Student: What surface does this antibody Fv cover on its target, a siderophore-interacting protein from Catellatospora?

Tutor: A mostly helical one, where a tryptophan and several alanines lie among charged side chains. All the structures and binding changes we discuss are computed predictions, not measurements.

Student: Here is the target: MTPDPAARLTALYERHHRQVYAYAVSRAGRPLADDVVSETFLVAWRRLADVPAQALPWLLGVARNVMLERHRDQARQAGLAEEMARWIREADDVADGVTERAATLAALAWLPDRDREILTLTAWHGLSTGQAAQVLGCSRATFLVRLHRARKRFTQVTSVQSAVAPSPSTTRRVTDGQRVAAAG

And the starting antibody: VH: QVQLQQPGAELVRPGASVKLSCKASGYDFDLYAMNWFKQRPDQGLEWIGRILTVLGITHYNQKFKDKAILTVDRSSSTAYMQLSSLTSEDSAVYYCTRQDFLGNEDYALEYWGQGTSVTVSS VL: DVVMTQTPLSLPVSLGDQASISCRSSQTIDDDDDYSYLHWYLQKPGQSPKLLIYKVSNRASGVPDRFSGSGSGTDFTLKISRVEAEDLGVYFCSQSSLVSVTFGGGTKLEIK

Modelled complex:
């Protein structure tokens, strides 16, 4: 069936725009995310005949290319840095010390961008390994190798010895060093 | 603009400890790593270790793991290195240098403090 | 542990000469699987090191195009096409990775 093109695009947008937005925030931060969504669906409109029945991985692949080609430079890096800082500080302020969530977010921030992308495509965006491979434009076998290596490097980052002095300005942070290094 | 302020000199006696400071400004202190280096006269740079400021996760050169302790005070944007059981071999210039992590594809060290000259003398 | 070996230790030159400095690592660098990267720094007398070349061949901001880096695997080279007085000092190669940083021993570029 070939429904009215405008109606089909509207249906794709209503079904998927939130997931495209969440992906764009995770890769480029909030300042750029709306532009990425708009551009992604403009591409989908121009290439509507190419959009497969399983549209989400295709749409995320388009969003990825939009971010790499149009928002690659300093603006994307600044937006992502601001977003990760917000998440780390929010997680750090929740309990009587540094949480495992804050430790995980900081470790992800330290990893190379390629590793962070590999780790989060399945964990945050609900993709199967086959769908994540499609977003990246690689085979499932290649994705699984990269995922294994990214997990190994994540573990390596978090397993090093921790030596943290308490922050006098952070009233929610526990000063015993065990809470700070719980994940590592 | 990024600045890392270190005191110019420290005079210490053998066997004592010293705590060197590196006060950061011009950037979000919590989002970067701070590296520390030792340089003796007419010699190369020895990496001592680094600290990821928000969590205090540390990576030490094994040579220095019993000599140096890296800490941060996030409220004052200051990184510290404590050196213990000082000997004449610890007389050197010590540098702090900021390392970007988010979006970093090279792990290069672009911003350096001016260094602190530590002299261990009877 | 990665060991970085520089040659020569001292490189006397006349102004306007070409200069070539070698750096050899004990392990492969620029392997995507290791996220290990090769950089070059210049330290002038009384100053802190300054980043010159990052990721083998990319000039840092403000670095003149007479500086070039090349190499792969374990063997890397910094070249200066026409040495100027401001280029004198000690050059370091460096390996930076996810968990460690290692510097070479340095090469002093000095007037003959």
């Amino acid at each position: 069936m070939t429904p009215d093109p405008a109606a089909r695009l509207t249906a794709l947008y209503e079904r998927h725009h939130r997931q495209v937005y969440a992906y764009a925030v995770s890769r480029a931060g909030r300042p750029l995310a709306d532009d990425v969504v708009s551009e992604t669906f403009l591409v989908a409109w121009r290439r509507l005949a190419d959009v497969p029945a399983q549209a989400l991985p295709w749409l995320l692949g388009v969003a990825r290319n939009v971010m790499l080609e149009r928002h690659r430079d300093q603006a994307r890096q600044a937006g992502l840095a601001e977003e990760m800082a917000r998440w780390i500080r929010e997680a750090d302020d929740v309990a009587d010390g540094v949480t495992e969530r804050a430790a995980t977010l900081a470790a992800l921030a330290w990893l190379p961008d390629r590793d962070r992308e590999i780790l989060t495509l399945t964990a945050w965006h609900g993709l199967s390994t086959g769908q994540a491979a499609q977003v990246l434009g690689c085979s499932r076998a290649t994705f699984l190798v990269r995922l294994h290596r990214a997990r190994k490097r994540f573990t390596q980052v978090t397993s090093v010895q921790s030596a943290v002095a308490p922050s006098p300005s952070t009233t929610r942070r526990v000063t015993d060093g065990q809470r700070v290094a719980a994940a590592g | 603009q990024v600045q890392l302020q270190q005191p110019g000199a420290e005079l210490v006696r053998p066997g004592a400890s010293v705590k060197l400071s590196c006060k950061a400004s011009g950037y979000d202190f919590d989002l970067y790593a701070m590296n520390w280096f030792k340089q003796r006269p007419d010699q190369g740079l020895e990496w001592i270790g680094r600290i990821l400021t928000v969590l205090g996760i540390t990576h030490y050169n094994q040579k220095f793991k019993d000599k140096a302790i890296l800490t941060v005070d996030r409220s004052s944007s200051t990184a510290y290195m404590q050196l213990s059981s000082l000997t004449s071999e610890d007389s050197a210039v010590y540098y702090c240098t900021r390392q970007d992590f988010l979006g970093n594809e090279d792990y290069a060290l672009e911003y350096w403090g001016q260094g602190t000259s530590v002299t261990v003398s009877s | 542990d990665v060991v970085m070996t520089q040659t020569p230790l001292s490189l006397p030159v006349s102004l306007g000469d070409q200069a070539s400095i070698s750096c050899r690592s004990s392990q492969t660098i620029d392997d995507d699987d290791d996220y290990s990267y090769l950089h070059w720094y210049l330290q002038k007398p009384g100053q802190s090191p300054k980043l010159l070349i990052y990721k083998v061949s990319n000039r840092a901001s403000g670095v003149p195009d007479r500086f070039s880096g090349s190499g792969s695997g374990t063997d890397f080279t910094l070249k200066i096409s026409r040495v100027e007085a401001e280029d004198l000092g000690v050059y370091f190669c460096s390996q930076s990775s996810l968990v460690s940083v290692t510097f070479g021993g340095g090469t002093k570029l000095e007037i003959k």

Where do they meet?

Tutor: I'll call antibody residues heavy or light, numbered sequentially along each chain; all others are the target's. The heavy chain's binding loops gather around W110 and reach along the helical stretch from L80 to R89. Light CDR-L1 faces P112, R114, D115 and R153, while CDR-L3 meets W110 and V157.

Student: What does heavy G56H do?

Tutor: It leaves predicted binding about the same. This CDR-H2 glycine has no steady contact, and histidine only grazes S162. Heavy H59 picks up packing on W110, but we keep the starting design.

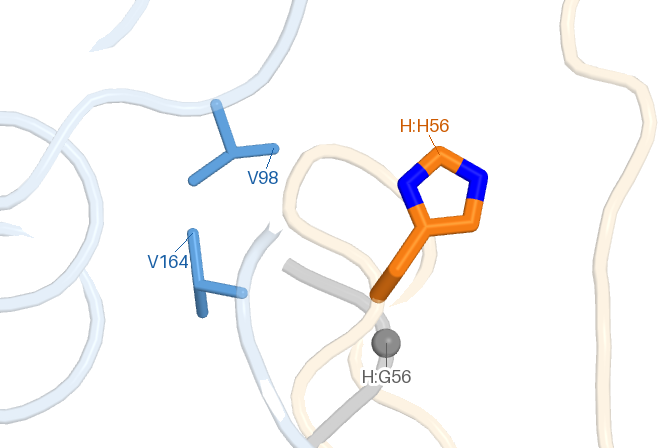
Heavy G56H near target V98 and V164, with the old side chain gray, the new one orange and target residues blue. Each close-up shows one of several predicted models, with close polar atoms joined by dashes; the text goes by what most predictions agree on, which may be fewer bonds.

Student: And heavy D100K?

Tutor: That mutant ranks better and becomes the current lead. Both aspartate and lysine merely brush W110 from CDR-H3, so direct contacts don't explain it. The charge reversal may act through the pose, which shifts. Heavy L55 trades A103 for I88, heavy I57 meets Q161, and heavy T58 forms a backbone hydrogen bond with S162. Meanwhile, heavy D28 loses its salt bridge to R89 and heavy L31 leaves A85.

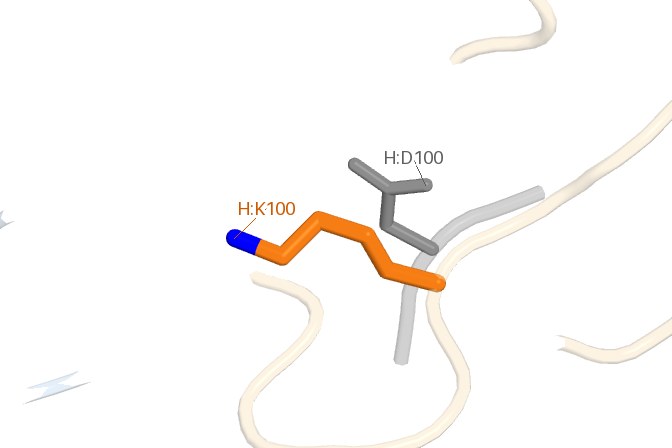
Heavy D100K, with no target residue close enough to draw.

Student: What about light L98I?

Tutor: Predicted binding is weaker, so leucine stays. Both residues make a backbone hydrogen bond to W110 from CDR-L3 and lie against R153 and V157, but isoleucine exchanges L111 for P112. Light Y35 also loses its hydrogen bond to D115, and light V99 its contact with V160. Branching nearer the backbone may fit this particular pose less well.

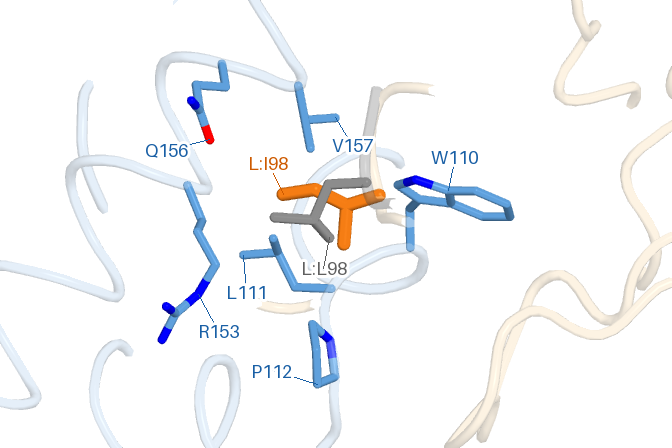
Light L98I among target W110, L111, P112, R153, Q156 and V157.

Student: How does heavy D28G fare?

Tutor: It is predicted to be harmless, though it isn't adopted. This CDR-H1 aspartate has already parted from R89, and glycine makes no steady contact either. Farther off, heavy L102 leaves A109 and heavy Y107 loses its hydrogen bond to W110, at no evident cost.

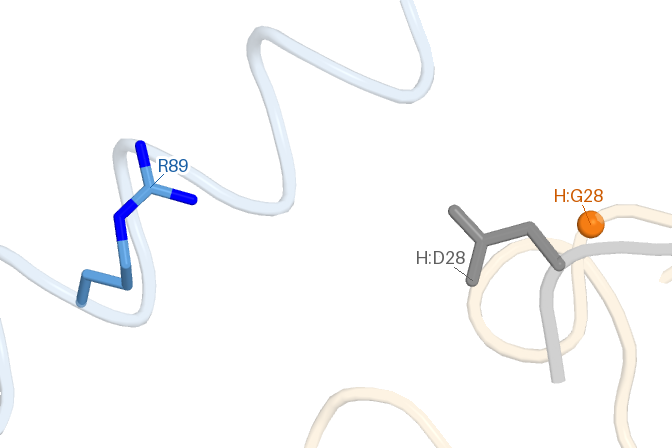
Heavy D28G near target R89.

Student: Does light Y35M change anything?

Tutor: The ranking hardly moves, and the lead stands. This CDR-L1 tyrosine rests against P112, R114, D115 and R153, hydrogen bonding to R114 and D115. Methionine has no hydroxyl and keeps only the packing on P112 and R153. Perhaps that is enough, since exposed hydrogen bonds often add little over bonds to water.

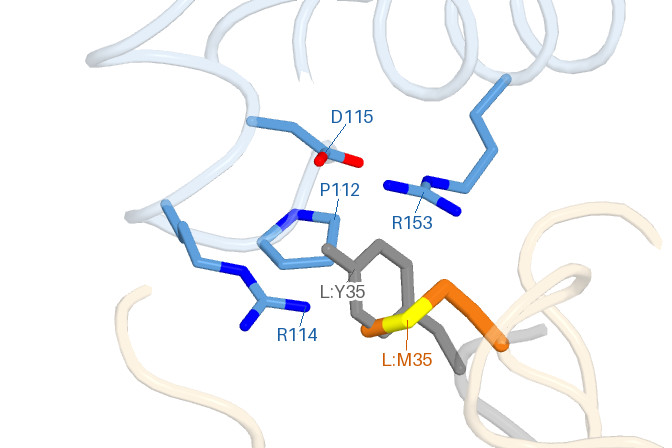
Light Y35M beside target P112, R114, D115 and R153.

Student: What happens with heavy L55G?

Tutor: Predicted binding is stronger, and this becomes the current lead, with heavy K100 retained. Leucine presses against I88, D92 and A102, whereas glycine only skims that area. Its CDR-H2 neighbours engage instead: heavy L52 with A106, heavy I57 with A107, and heavy H59 through a hydrogen bond to the V157 backbone. The bond from heavy T58 to S162 goes, as does the packing of light L98 on V157. Alanines leave a helix face fairly flat, so I infer that shedding bulk lets the loop settle against it.

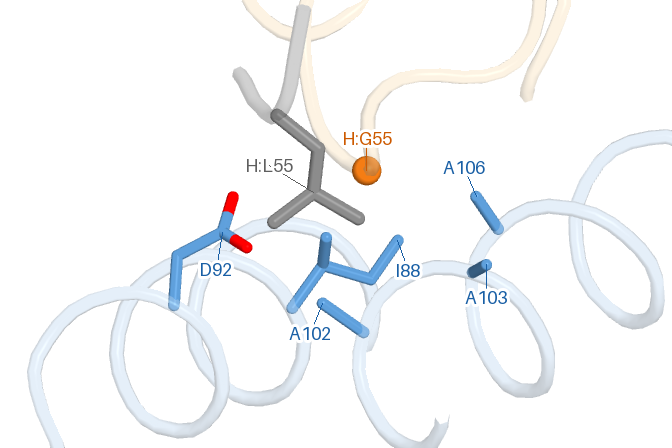
Heavy L55G by target I88, D92, A102, A103 and A106, with the old binder laid onto the new pose.

Student: And heavy Y107V?

Tutor: It ranks about level and is set aside. The CDR-H3 tyrosine lies against W110 and hydrogen bonds to its backbone, while the shorter valine makes no steady contact. Light Y35 also loses its bond to D115. Heavy A33 now meets W110 and light L98 regains V157, which may compensate.

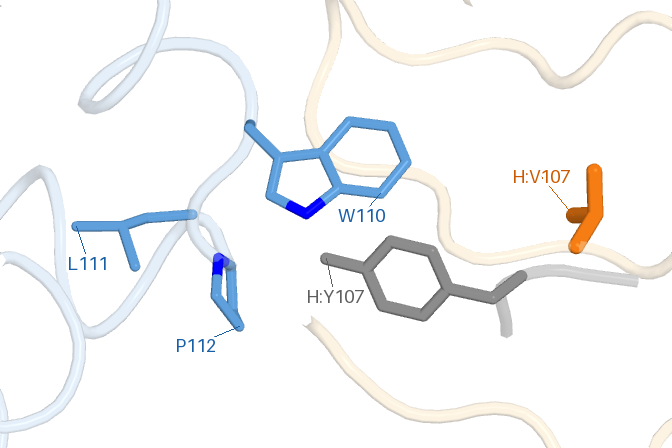
Heavy Y107V near target W110, L111 and P112.

Student: What comes of light D32Q?

Tutor: Predicted binding is essentially unchanged, and so is the lead. Either CDR-L1 residue makes a backbone hydrogen bond with R114, which suggests the negative charge is dispensable. The pose shifts and heavy E105 gains a hydrogen bond to Q77, without clear benefit.

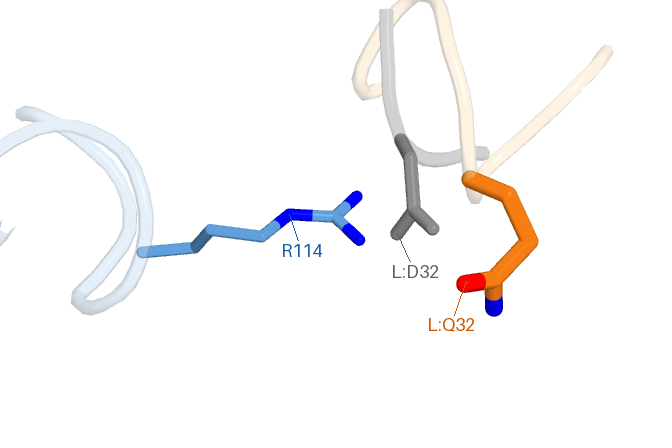
Light D32Q beside target R114.

Student: How about light L98G?

Tutor: That mutation is predicted to be harmful, so we keep leucine. Glycine scarcely reaches W110, giving up the backbone hydrogen bond and the packing on P112 and R153. Heavy H59 leaves W110, light Y35 leaves P112, and light D33 loses its backbone bond to R153. New contacts, including a salt bridge from light D32 to R149, don't make up for it. A side chain here probably fills a gap and steadies the neighbouring loops.

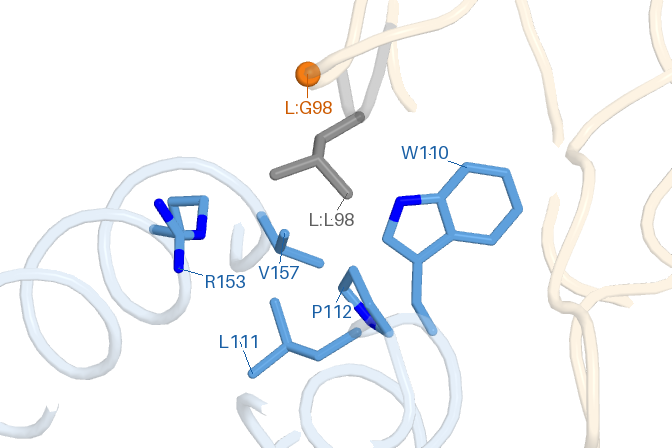
Light L98G among target W110, L111, P112, R153 and V157.

Student: What does light L98I do now that the lead has heavy G55?

Tutor: This time it ranks about the same, and isn't carried forward. The pose shifts, and isoleucine keeps leucine's bond to W110 and packing on P112 and R153, while adding V157. Its earlier penalty therefore seems to depend on the surrounding interface.

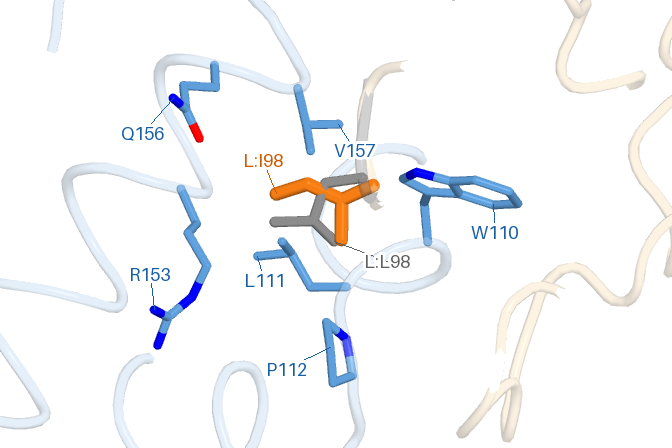
Light L98I among target W110, L111, P112, R153, Q156 and V157, with the old binder laid onto the new pose.

Student: And heavy A108P?

Tutor: The prediction is neutral, so alanine remains. Neither residue steadily touches the target from CDR-H3. Proline restricts the backbone, which may be why adjacent heavy Y107 loses its bond to W110. Light Y35 also leaves D115, while heavy A33 gains W110.

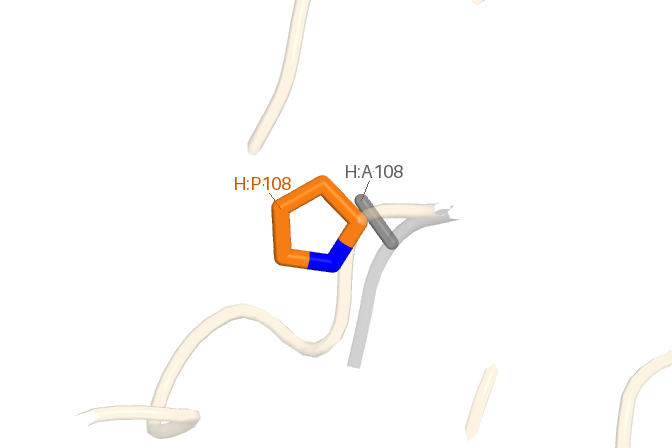
Heavy A108P, with no target residue near enough to show.

Student: What follows from heavy R50N?

Tutor: Predicted binding holds steady, and the lead is kept. The long CDR-H2 arginine lies against W110, which asparagine hardly reaches. Heavy H59 loses that contact too, but heavy A33 gains it. The broad tryptophan ring seems to accept different partners.

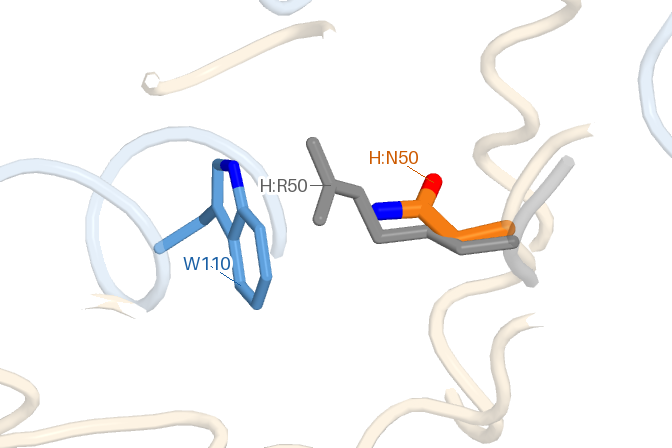
Heavy R50N beside target W110.

Student: How does heavy I57L do?

Tutor: It ranks alongside the lead without replacing it. The pose shifts, yet both residues cover A106 and A107. Either aliphatic shape appears to suit these small nonpolar side chains.

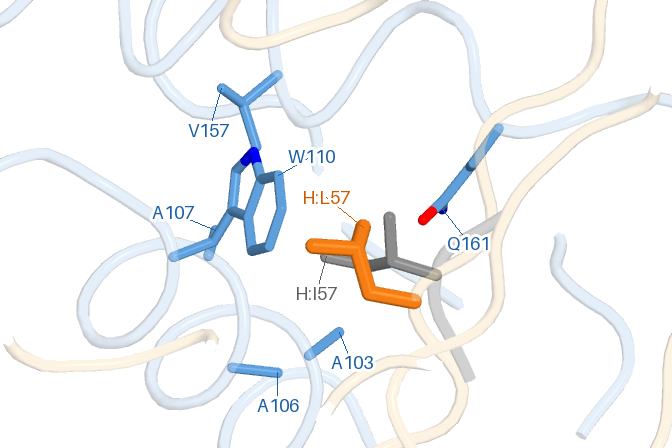
Heavy I57L near target A103, A106, A107, W110, V157 and Q161.

Student: And heavy L102F?

Tutor: It is predicted to be harmless, with no gain to carry forward. Leucine in CDR-H3 sits on A81, A85 and A109. Phenylalanine swaps A85 for M84, while heavy L52 leaves A106. The patch apparently has room for a ring without rewarding it.

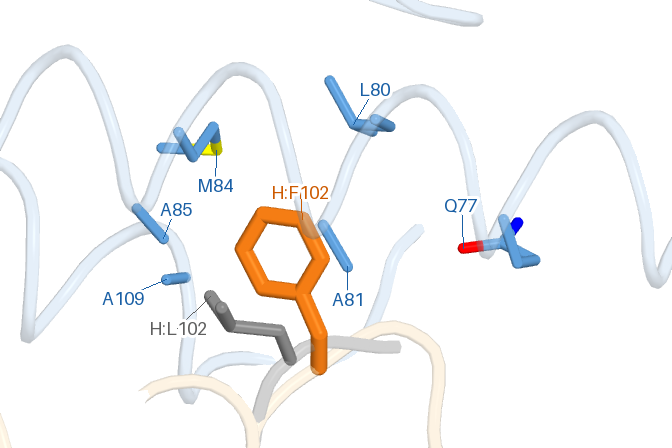
Heavy L102F near target Q77, L80, A81, M84, A85 and A109.

Student: Which design comes out best overall?

Tutor: The one with heavy D100K and heavy L55G. It ranks far better than the start, and its predicted interface is confident.

Its sequence is: VH: QVQLQQPGAELVRPGASVKLSCKASGYDFDLYAMNWFKQRPDQGLEWIGRILTVGGITHYNQKFKDKAILTVDRSSSTAYMQLSSLTSEDSAVYYCTRQKFLGNEDYALEYWGQGTSVTVSS VL: DVVMTQTPLSLPVSLGDQASISCRSSQTIDDDDDYSYLHWYLQKPGQSPKLLIYKVSNRASGVPDRFSGSGSGTDFTLKISRVEAEDLGVYFCSQSSLVSVTFGGGTKLEIK

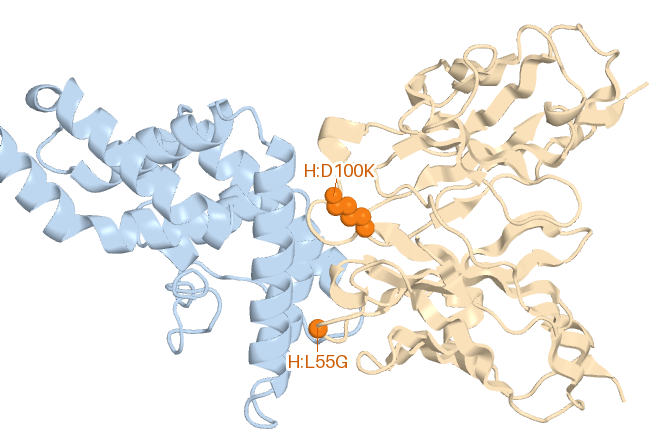
The final complex, with the target pale blue, the binder pale orange and the side chains that differ from the start as orange spheres.

Student: So what does this target want from a binder?

Tutor: The predictions favor enclosing W110, here with heavy R50, L52, H59, Q99, F101 and Y107, though heavy R50 and Y107 can each be replaced. Nonpolar side chains at heavy 57 and 102 suit the alanine-rich helices. Heavy 55 does better with glycine than leucine, and heavy 100 with lysine than aspartate, for reasons that seem indirect.

At light 98, they favor leucine, which covers P112 and R153 and makes a backbone hydrogen bond to W110. Around the edge, heavy D30 pairs with R89, although no mutant tests its worth, and light 35 accepts tyrosine or methionine against P112 and R153. Avoid bulk at heavy 55 and glycine at light 98, and treat isoleucine there cautiously, since it is at best neutral in the predictions.